# Stepwise mutation of a minibinder against ribosomal protein uL18

The target was large ribosomal subunit protein uL18 from Petrotoga mobilis.

Target sequence: MIKQLDKKALRQKRHLRVRKNVRGTSEKPRLTVFKSQKHIYAQIIDDTKGVTLASASTTQKQLKEKLEKTWDENAAKEVGKLIAEKAKEKGITEIVFDRSGYKYHGKVKALAEAARETGLKF

Starting binder sequence: QSRREEIRELARREARELFEEYPNPPFIRFFRRVFREYGIESERERSEFLDVFFETYGELKEEAERQ

Here is the predicted structure of the unmutated complex.
Amino acid sequence: MIKQLDKKALRQKRHLRVRKNVRGTSEKPRLTVFKSQKHIYAQIIDDTKGVTLASASTTQKQLKEKLEKTWDENAAKEVGKLIAEKAKEKGITEIVFDRSGYKYHGKVKALAEAARETGLKF
Amino acid sequence: QSRREEIRELARREARELFEEYPNPPFIRFFRRVFREYGIESERERSEFLDVFFETYGELKEEAERQ
């Protein structure tokens, strides 16, 4: 049973406060990765402001129409390429890569290496 | 309603509420807190939440960009 009392206030507090364990800055923002069985998602985050500077995922029409599978290493490479392209359009060239608790291999590695090959420095 | 369906409904609601309050926020800390708050601990349940969340949020973002 999921408890729902006073959730809006808790949600707002979570969103508005960046915790002490900050890794990214405005000058060198954090590239984060999340994956599921169907999808791969990446964000570039300015941790000092608590905002997302760029995002890319296999749920976006651009990638979804291009990909036969949205969850394999090829999909991870395409997400990495796209997030790097979006970052470059915004003048972002240096980032801190955050594995987000995953091991650096497989899809996570594929995404990171594609982002490097597309021009991100980390 | 099954546990799976409860998680799917939660993911849809969370995606809509987040999109309305904070379009395009940093997701990683949000997901960790939601998983802790609602006891979503297994990889299967987290994956189910994330799939539905990403699909719902993505559709909302696409709709907003077409205005």
């Amino acid at each position: 049973m999921i408890k729902q009392l006073d959730k809006k206030a808790l949600r707002q507090k979570r969103h508005l406060r960046v915790r002490k364990n900050v890794r990214g800055t405005s000058e060198k923002p954090r590239l984060t990765v999340f994956k599921s069985q169907k999808h791969i998602y990446a964000q570039i985050i300015d941790d000092t402001k608590g905002v997302t500077l760029a995002s890319a995922s296999t749920t976006q029409k651009q990638l979804k129409e291009k990909l036969e599978k949205t969850w394999d290493e090829n999909a991870a490479k395409e997400v990495g390429k796209l997030i790097a392209e979006k970052a470059k359009e915004k003048g972002i060239t240096e980032i801190v890569f955050d594995r987000s608790g995953y091991k650096y291999h497989g899809k996570v590695k594929a995404l990171a290496e594609a982002a490097r090959e597309t021009g991100l420095k980390f | 309603q099954s546990r799976r369906e409860e998680i799917r409904e939660l993911a849809r609601r969370e995606a809509r509420e987040l999109f309305e309050e904070y379009p395009n926020p940093p997701f990683i800390r949000f997901f960790r807190r939601v998983f802790r708050e609602y006891g979503i601990e297994s990889e299967r349940e987290r994956s189910e939440f994330l799939d539905v969340f990403f699909e719902t949020y993505g559709e909302l973002k696409e709709e907003a960009e077409r205005q």

All structures, and all gains, losses and unchanged outcomes, were computed rather than measured.

## Step 1. G58Q

The G58Q variant was predicted to bind more strongly than the starting design and became the running best. G58, in binder helix 3, had only grazed target T59, whereas glutamine packed against both T59 and Q60, with a shift in pose. The added side chain probably reached surface that glycine could not cover.

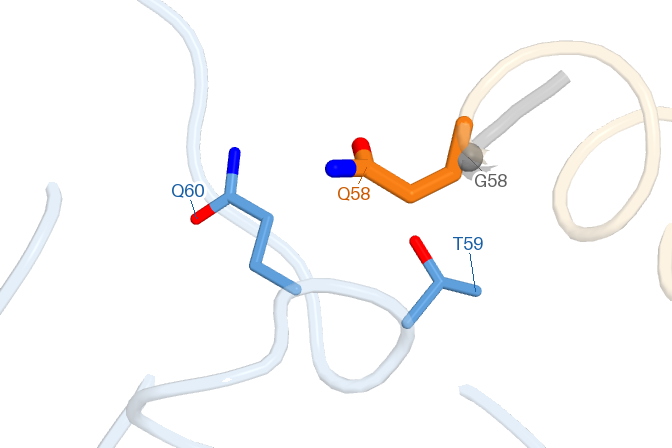
G58Q beside target T59 and Q60, with the old residue in gray, the new side chain in orange and target residues in blue. In every panel, a dashed line is a polar contact in that particular model; only those that persist from model to model count as bonds in the text.

## Step 2. P25A

With P25A, computed binding came out much stronger than for the running best, and the mutation was kept. In the binder loop before helix 2, P25 had formed backbone hydrogen bonds to target Q43 and T52. Alanine only brushed Q43, G50 and T52, so its own contacts did not explain the gain. The pose shifted, and removing the proline ring may have let the loop settle more favorably.

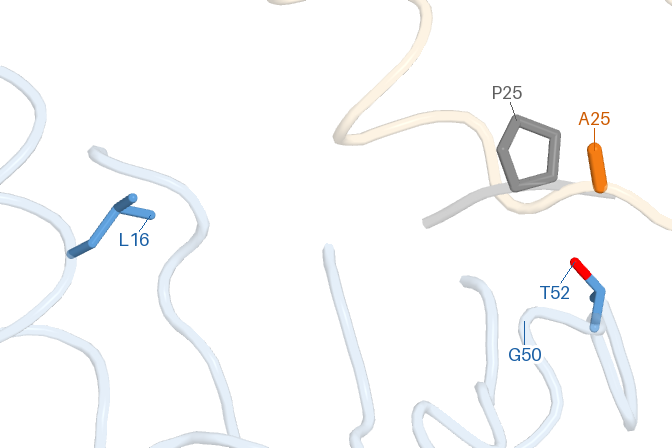
P25A with target L16, G50 and T52.

## Step 3. P26A

P26A was judged a loss for predicted binding and was discarded. Binder loop residue P26 had rested against target I45, G50 and V51. In a shifted pose, alanine packed only against I45, although its backbone hydrogen-bonded to that of G50, and binder A25 gained a backbone hydrogen bond to target T52. These bonds apparently did not make up for the ring's broader nonpolar contact.

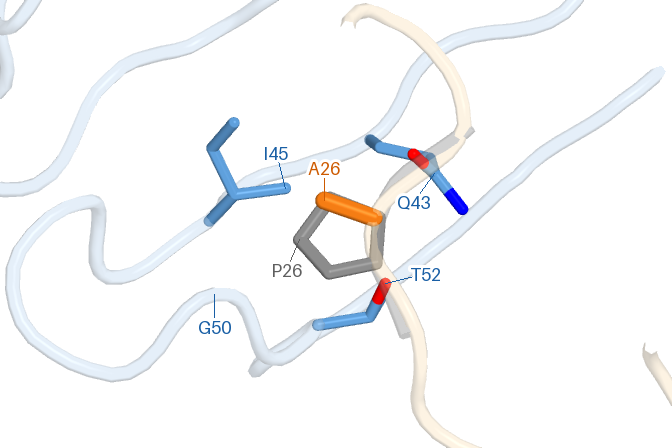
P26A with target Q43, I45, G50 and T52, the old binder overlaid on the new pose.

## Step 4. E55Q

E55Q was expected to weaken binding greatly and was not retained. E55, in binder helix 3, had packed against target H39 and hydrogen-bonded to it. Glutamine made only glancing contact with target H39, T59 and K64, and the altered pose brought binder Y22 against target H15. Because the two side chains are similar in size, the loss suggested that H39 favored a negatively charged partner.

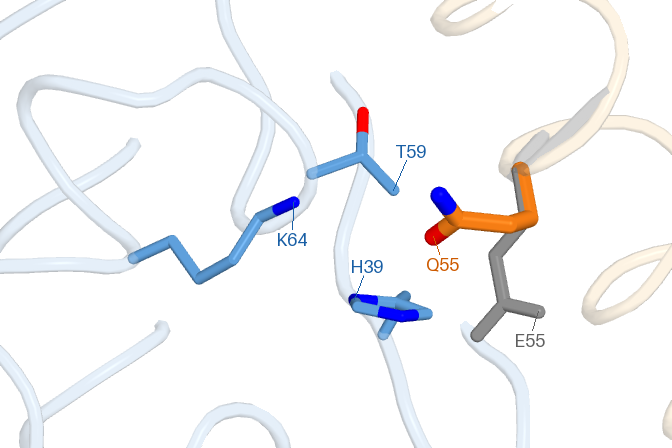
E55Q with target H39, T59 and K64, the old binder superimposed on the new pose.

## Step 5. F54L

When F54L was applied, modelled binding to the target weakened, so phenylalanine stayed. F54, in binder helix 3, had lain against target F34 and Y41. The pose moved, and leucine kept only the Y41 contact. The smaller aliphatic side chain was probably unable to span this aromatic patch.

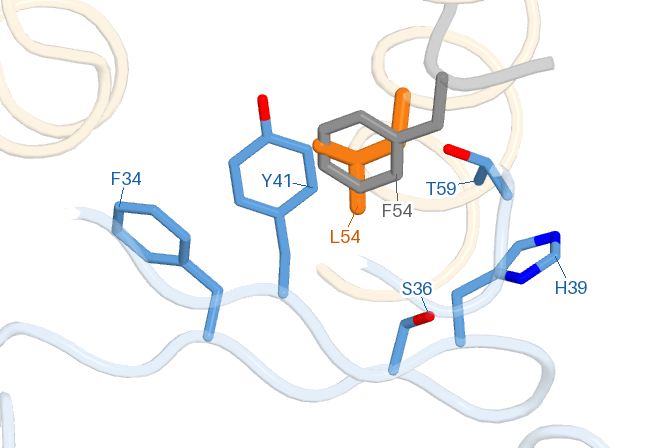
F54L among target F34, S36, H39, Y41 and T59.

## Step 6. A25G

The A25G variant was predicted to bind much less strongly, and alanine was retained. Glycine in this binder loop still grazed target G50 and T52, but no longer Q43. As the pose shifted, binder P26 lost its packing with target V51, and binder F27 with target F34 and Y41. Binder E14 gained a salt bridge to target R14, while binder R13 came against the like-charged target R11. Taken with step 2, this suggested that proline constrained the loop too much and glycine too little.

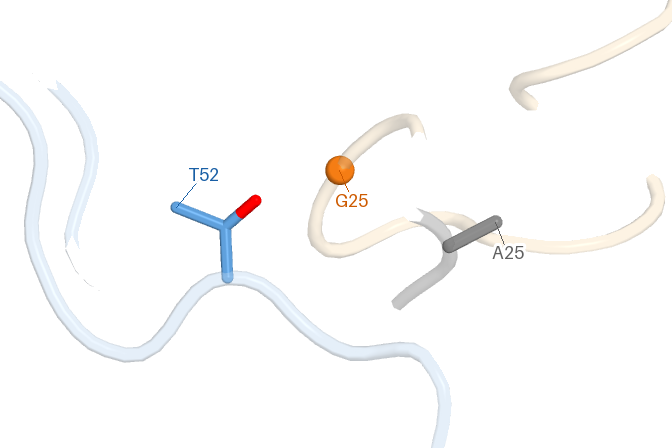
A25G near target T52, the old binder overlaid on the new pose.

## Step 7. I28D

With I28D, computed binding came out stronger, and the variant became the running best. I28, in binder helix 2, had packed against target F34. Aspartate preserved that contact in a shifted pose and added a salt bridge to target R30. The ion pair probably outweighed the like charges now close together: binder D28 near target D98, and binder R29 near target R19.

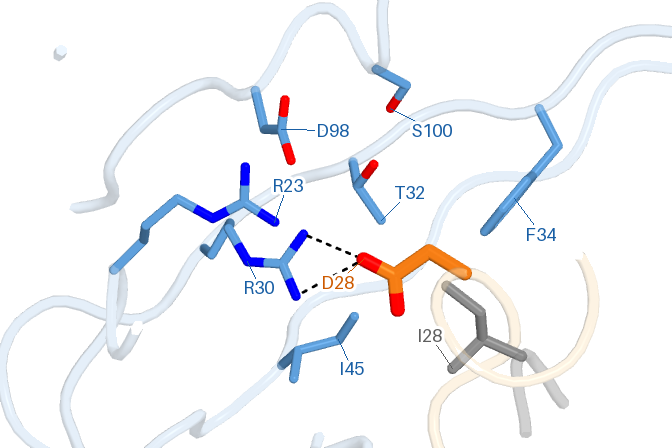
I28D with surrounding target residues, including R30, F34 and D98.

## Step 8. E41Y

E41Y appeared neutral for predicted binding and was not carried forward. Neither glutamate nor tyrosine, in the binder loop between helices 2 and 3, made lasting contact with the target, which probably explained the tolerance. Binder R29 no longer lay near target R19, without evident benefit.

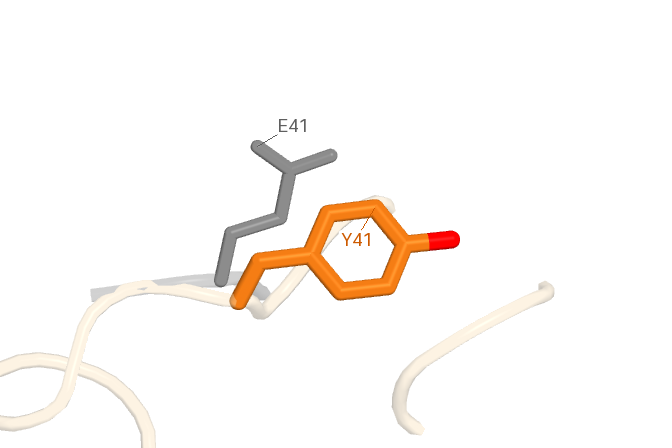
E41Y, with no target residue near enough to be drawn.

## Step 9. K61R

K61R was expected to leave binding about as it was, and lysine was kept. Binder K61, in helix 3, had lightly touched target S55 and Q60. Arginine hydrogen-bonded to S55, and binder R29 moved away from target R19. A hydrogen bond at such a lightly engaged position may have offered little over contact with water.

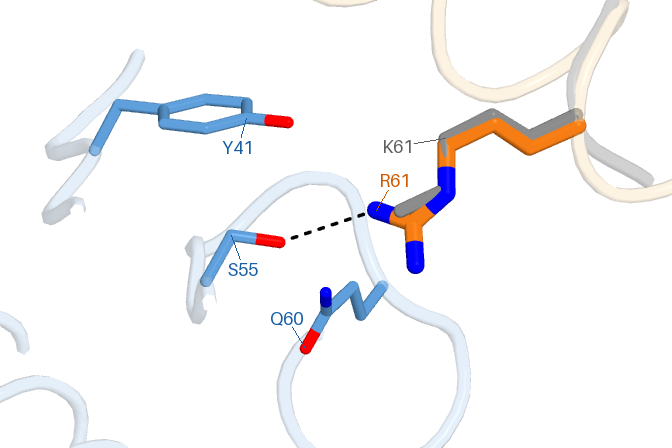
Binder mutation K61R with target Y41, S55 and Q60.

## Step 10. R36M

When R36M was applied, modelled binding persisted essentially unchanged, and the running best stood. Although the pose shifted, neither side chain at this position in binder helix 2 engaged the target consistently. The positive charge therefore seemed dispensable to the interface.

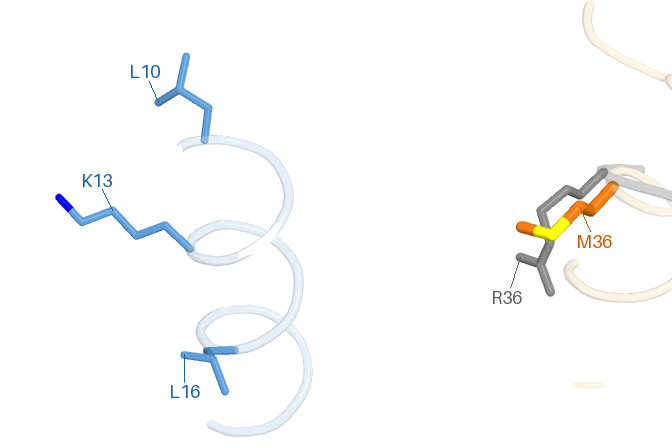
R36M with target L10, K13 and L16.

## Step 11. F54Y

The F54Y variant was predicted to bind far less strongly and was discarded. Like leucine, tyrosine at this helix 3 position kept contact with target Y41 but lost target F34. In the shifted pose, binder F27 also lost its packing with both residues, and binder N24 lost a backbone hydrogen bond to target T52, although binder D51 gained a hydrogen bond to target Y41. The added hydroxyl may have fitted poorly in the aromatic cluster and displaced its neighbors.

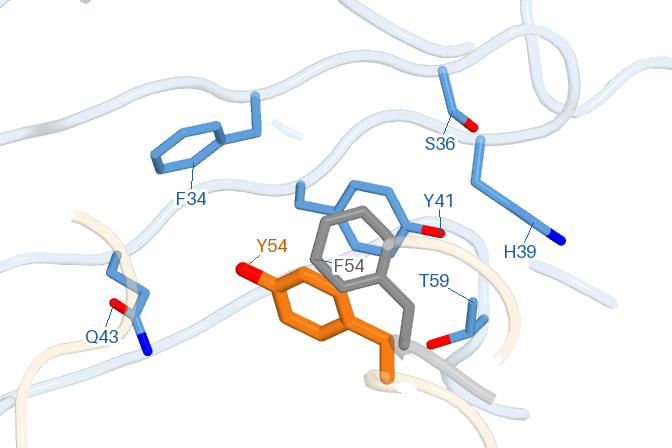
F54Y with nearby target residues, including F34, Y41 and Q43.

## Step 12. E37G

With E37G, computed binding came out about equal to that of the running best, which was retained. E37, in binder helix 2, had skimmed target L5 and L10, and glycine skimmed only L5, so little contact seemed to be at stake. Binder R29 left target R19 and formed a salt bridge with target D47, without a net gain.

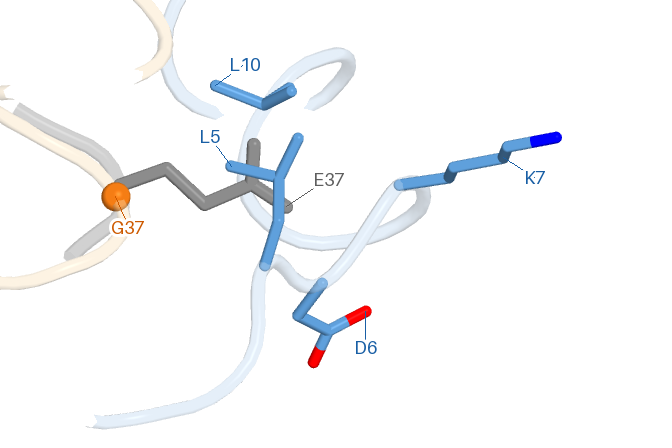
E37G with target L5, D6, K7 and L10.

## Step 13. E55Y

E55Y amounted to a loss for predicted binding and was not kept. Tyrosine in binder helix 3 gave up glutamate's hydrogen bond and packing with target H39, and only grazed target T59 and K64. The pose shifted, and binder R29 parted from target R19. As in step 4, a neutral replacement failed to hold H39, consistent with a preference for the carboxylate.

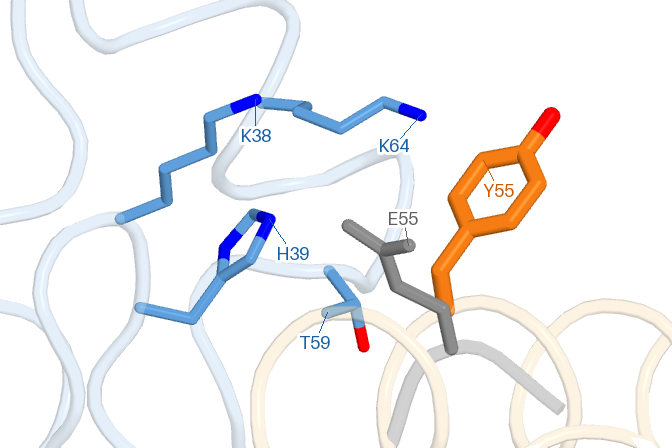
E55Y with target K38, H39, T59 and K64.

## Step 14. D28Y

D28Y was expected to weaken binding, so aspartate remained in binder helix 2. Tyrosine packed against target F34 and I45 and removed the like-charge pairing with target D98, but forfeited the salt bridge to target R30. Aspartate had thus outperformed both isoleucine and tyrosine, suggesting that charge pairing mattered more here than nonpolar bulk.

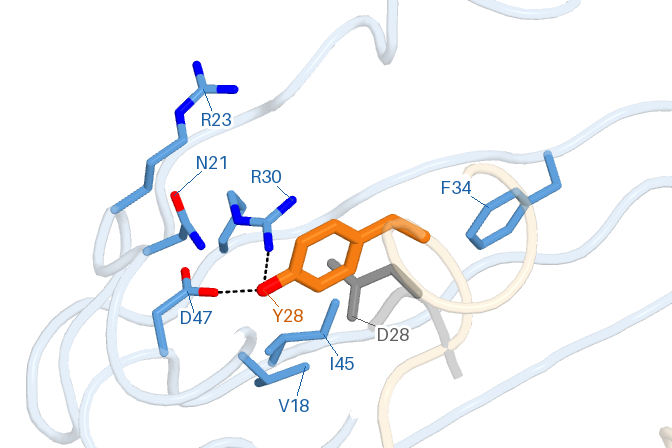
D28Y with surrounding target residues, including R30, F34 and I45.

## Step 15. I7F

When I7F was applied, modelled binding weakened, and the mutation was dropped. Both isoleucine and phenylalanine, in binder helix 1, packed against target I2, so the contacts did not explain the loss. The larger, flat ring may have fitted less well.

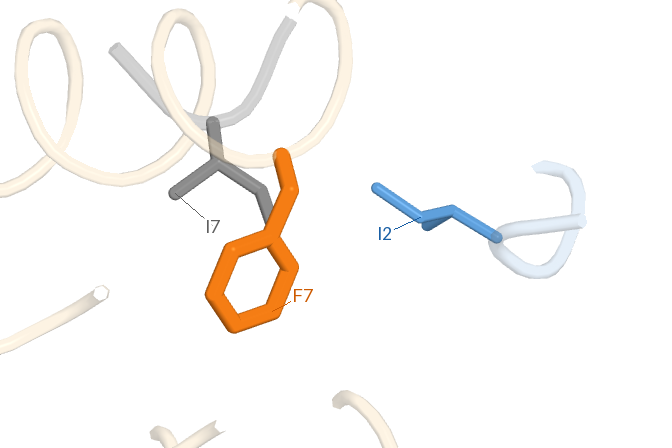
I7F beside target I2.

## Step 16. D51T

The D51T variant was predicted to bind about as strongly as the running best and was not adopted. D51, in binder helix 3, had hydrogen-bonded to target S36 and the backbone of K38, and packed against K38. Threonine kept all but the backbone bond. Elsewhere, binder L50 lost its packing with target S36, and binder R29 withdrew from target R19. A short polar side chain able to bond to S36 appeared sufficient.

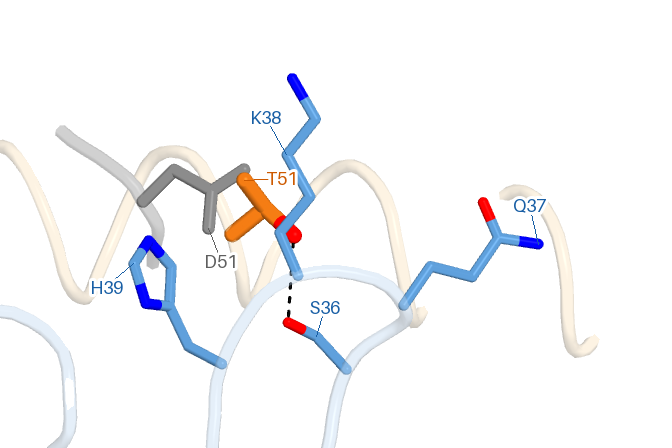
D51T with target S36, Q37, K38 and H39.

## Step 17. E9A

With E9A, computed binding came out roughly level with the running best, which stayed in place. Neither residue at this position in binder helix 1 contacted the target steadily, which probably explained the result. Separation of binder R29 from target R19 again brought no evident gain.

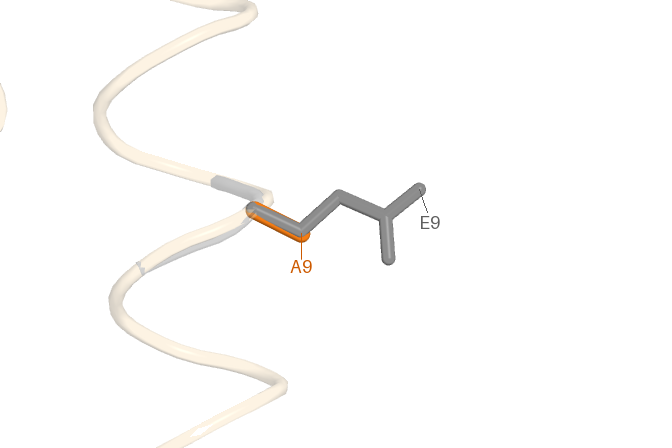
E9A, with the old binder overlaid on the new pose and no target residue close enough to be drawn.

## Final design and target preferences

The overall best design carried G58Q, P25A and I28D. It was predicted to bind much more strongly than the starting design, and its interface was modelled with confidence.

Final binder sequence: QSRREEIRELARREARELFEEYPNAPFDRFFRRVFREYGIESERERSEFLDVFFETYQELKEEAERQ

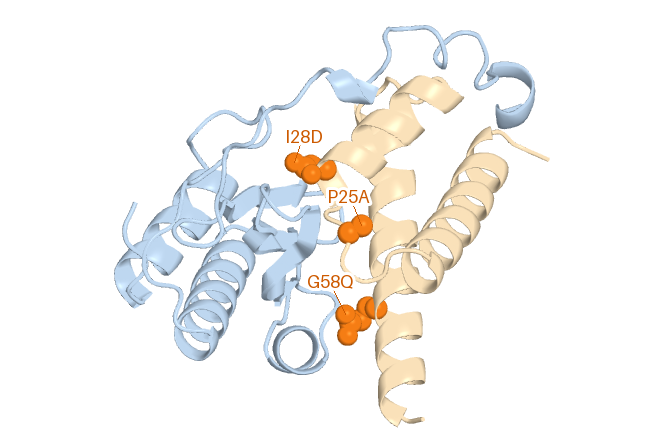
The final complex, with the target in pale blue, the binder in pale orange and the side chains changed by P25A, I28D and G58Q as orange spheres.

The predictions favored an aromatic core, with binder F27 and F54 against target F34 and Y41, and binder F31 against F34. Of these, only position 54 was varied, and phenylalanine suited it best. In the binder loop, they favored alanine at 25 and proline at 26, the latter covering target I45, G50 and V51, while binder N24 bonded through its backbone to target T52.

Around this core, the preferred binder residues were aspartate at 28 for target R30, glutamate at 55 for target H39, glutamine at 58 for target T59 and Q60, and isoleucine at 7 for target I2. Either aspartate or threonine served at 51, opposite target S36. The mutations tried at binder positions 9, 36, 37, 41 and 61 made little difference.

The predictions argued against proline or glycine at binder position 25, alanine at 26, leucine or tyrosine at 54, phenylalanine at 7, and the neutral residues tried in place of the carboxylates at 28 and 55.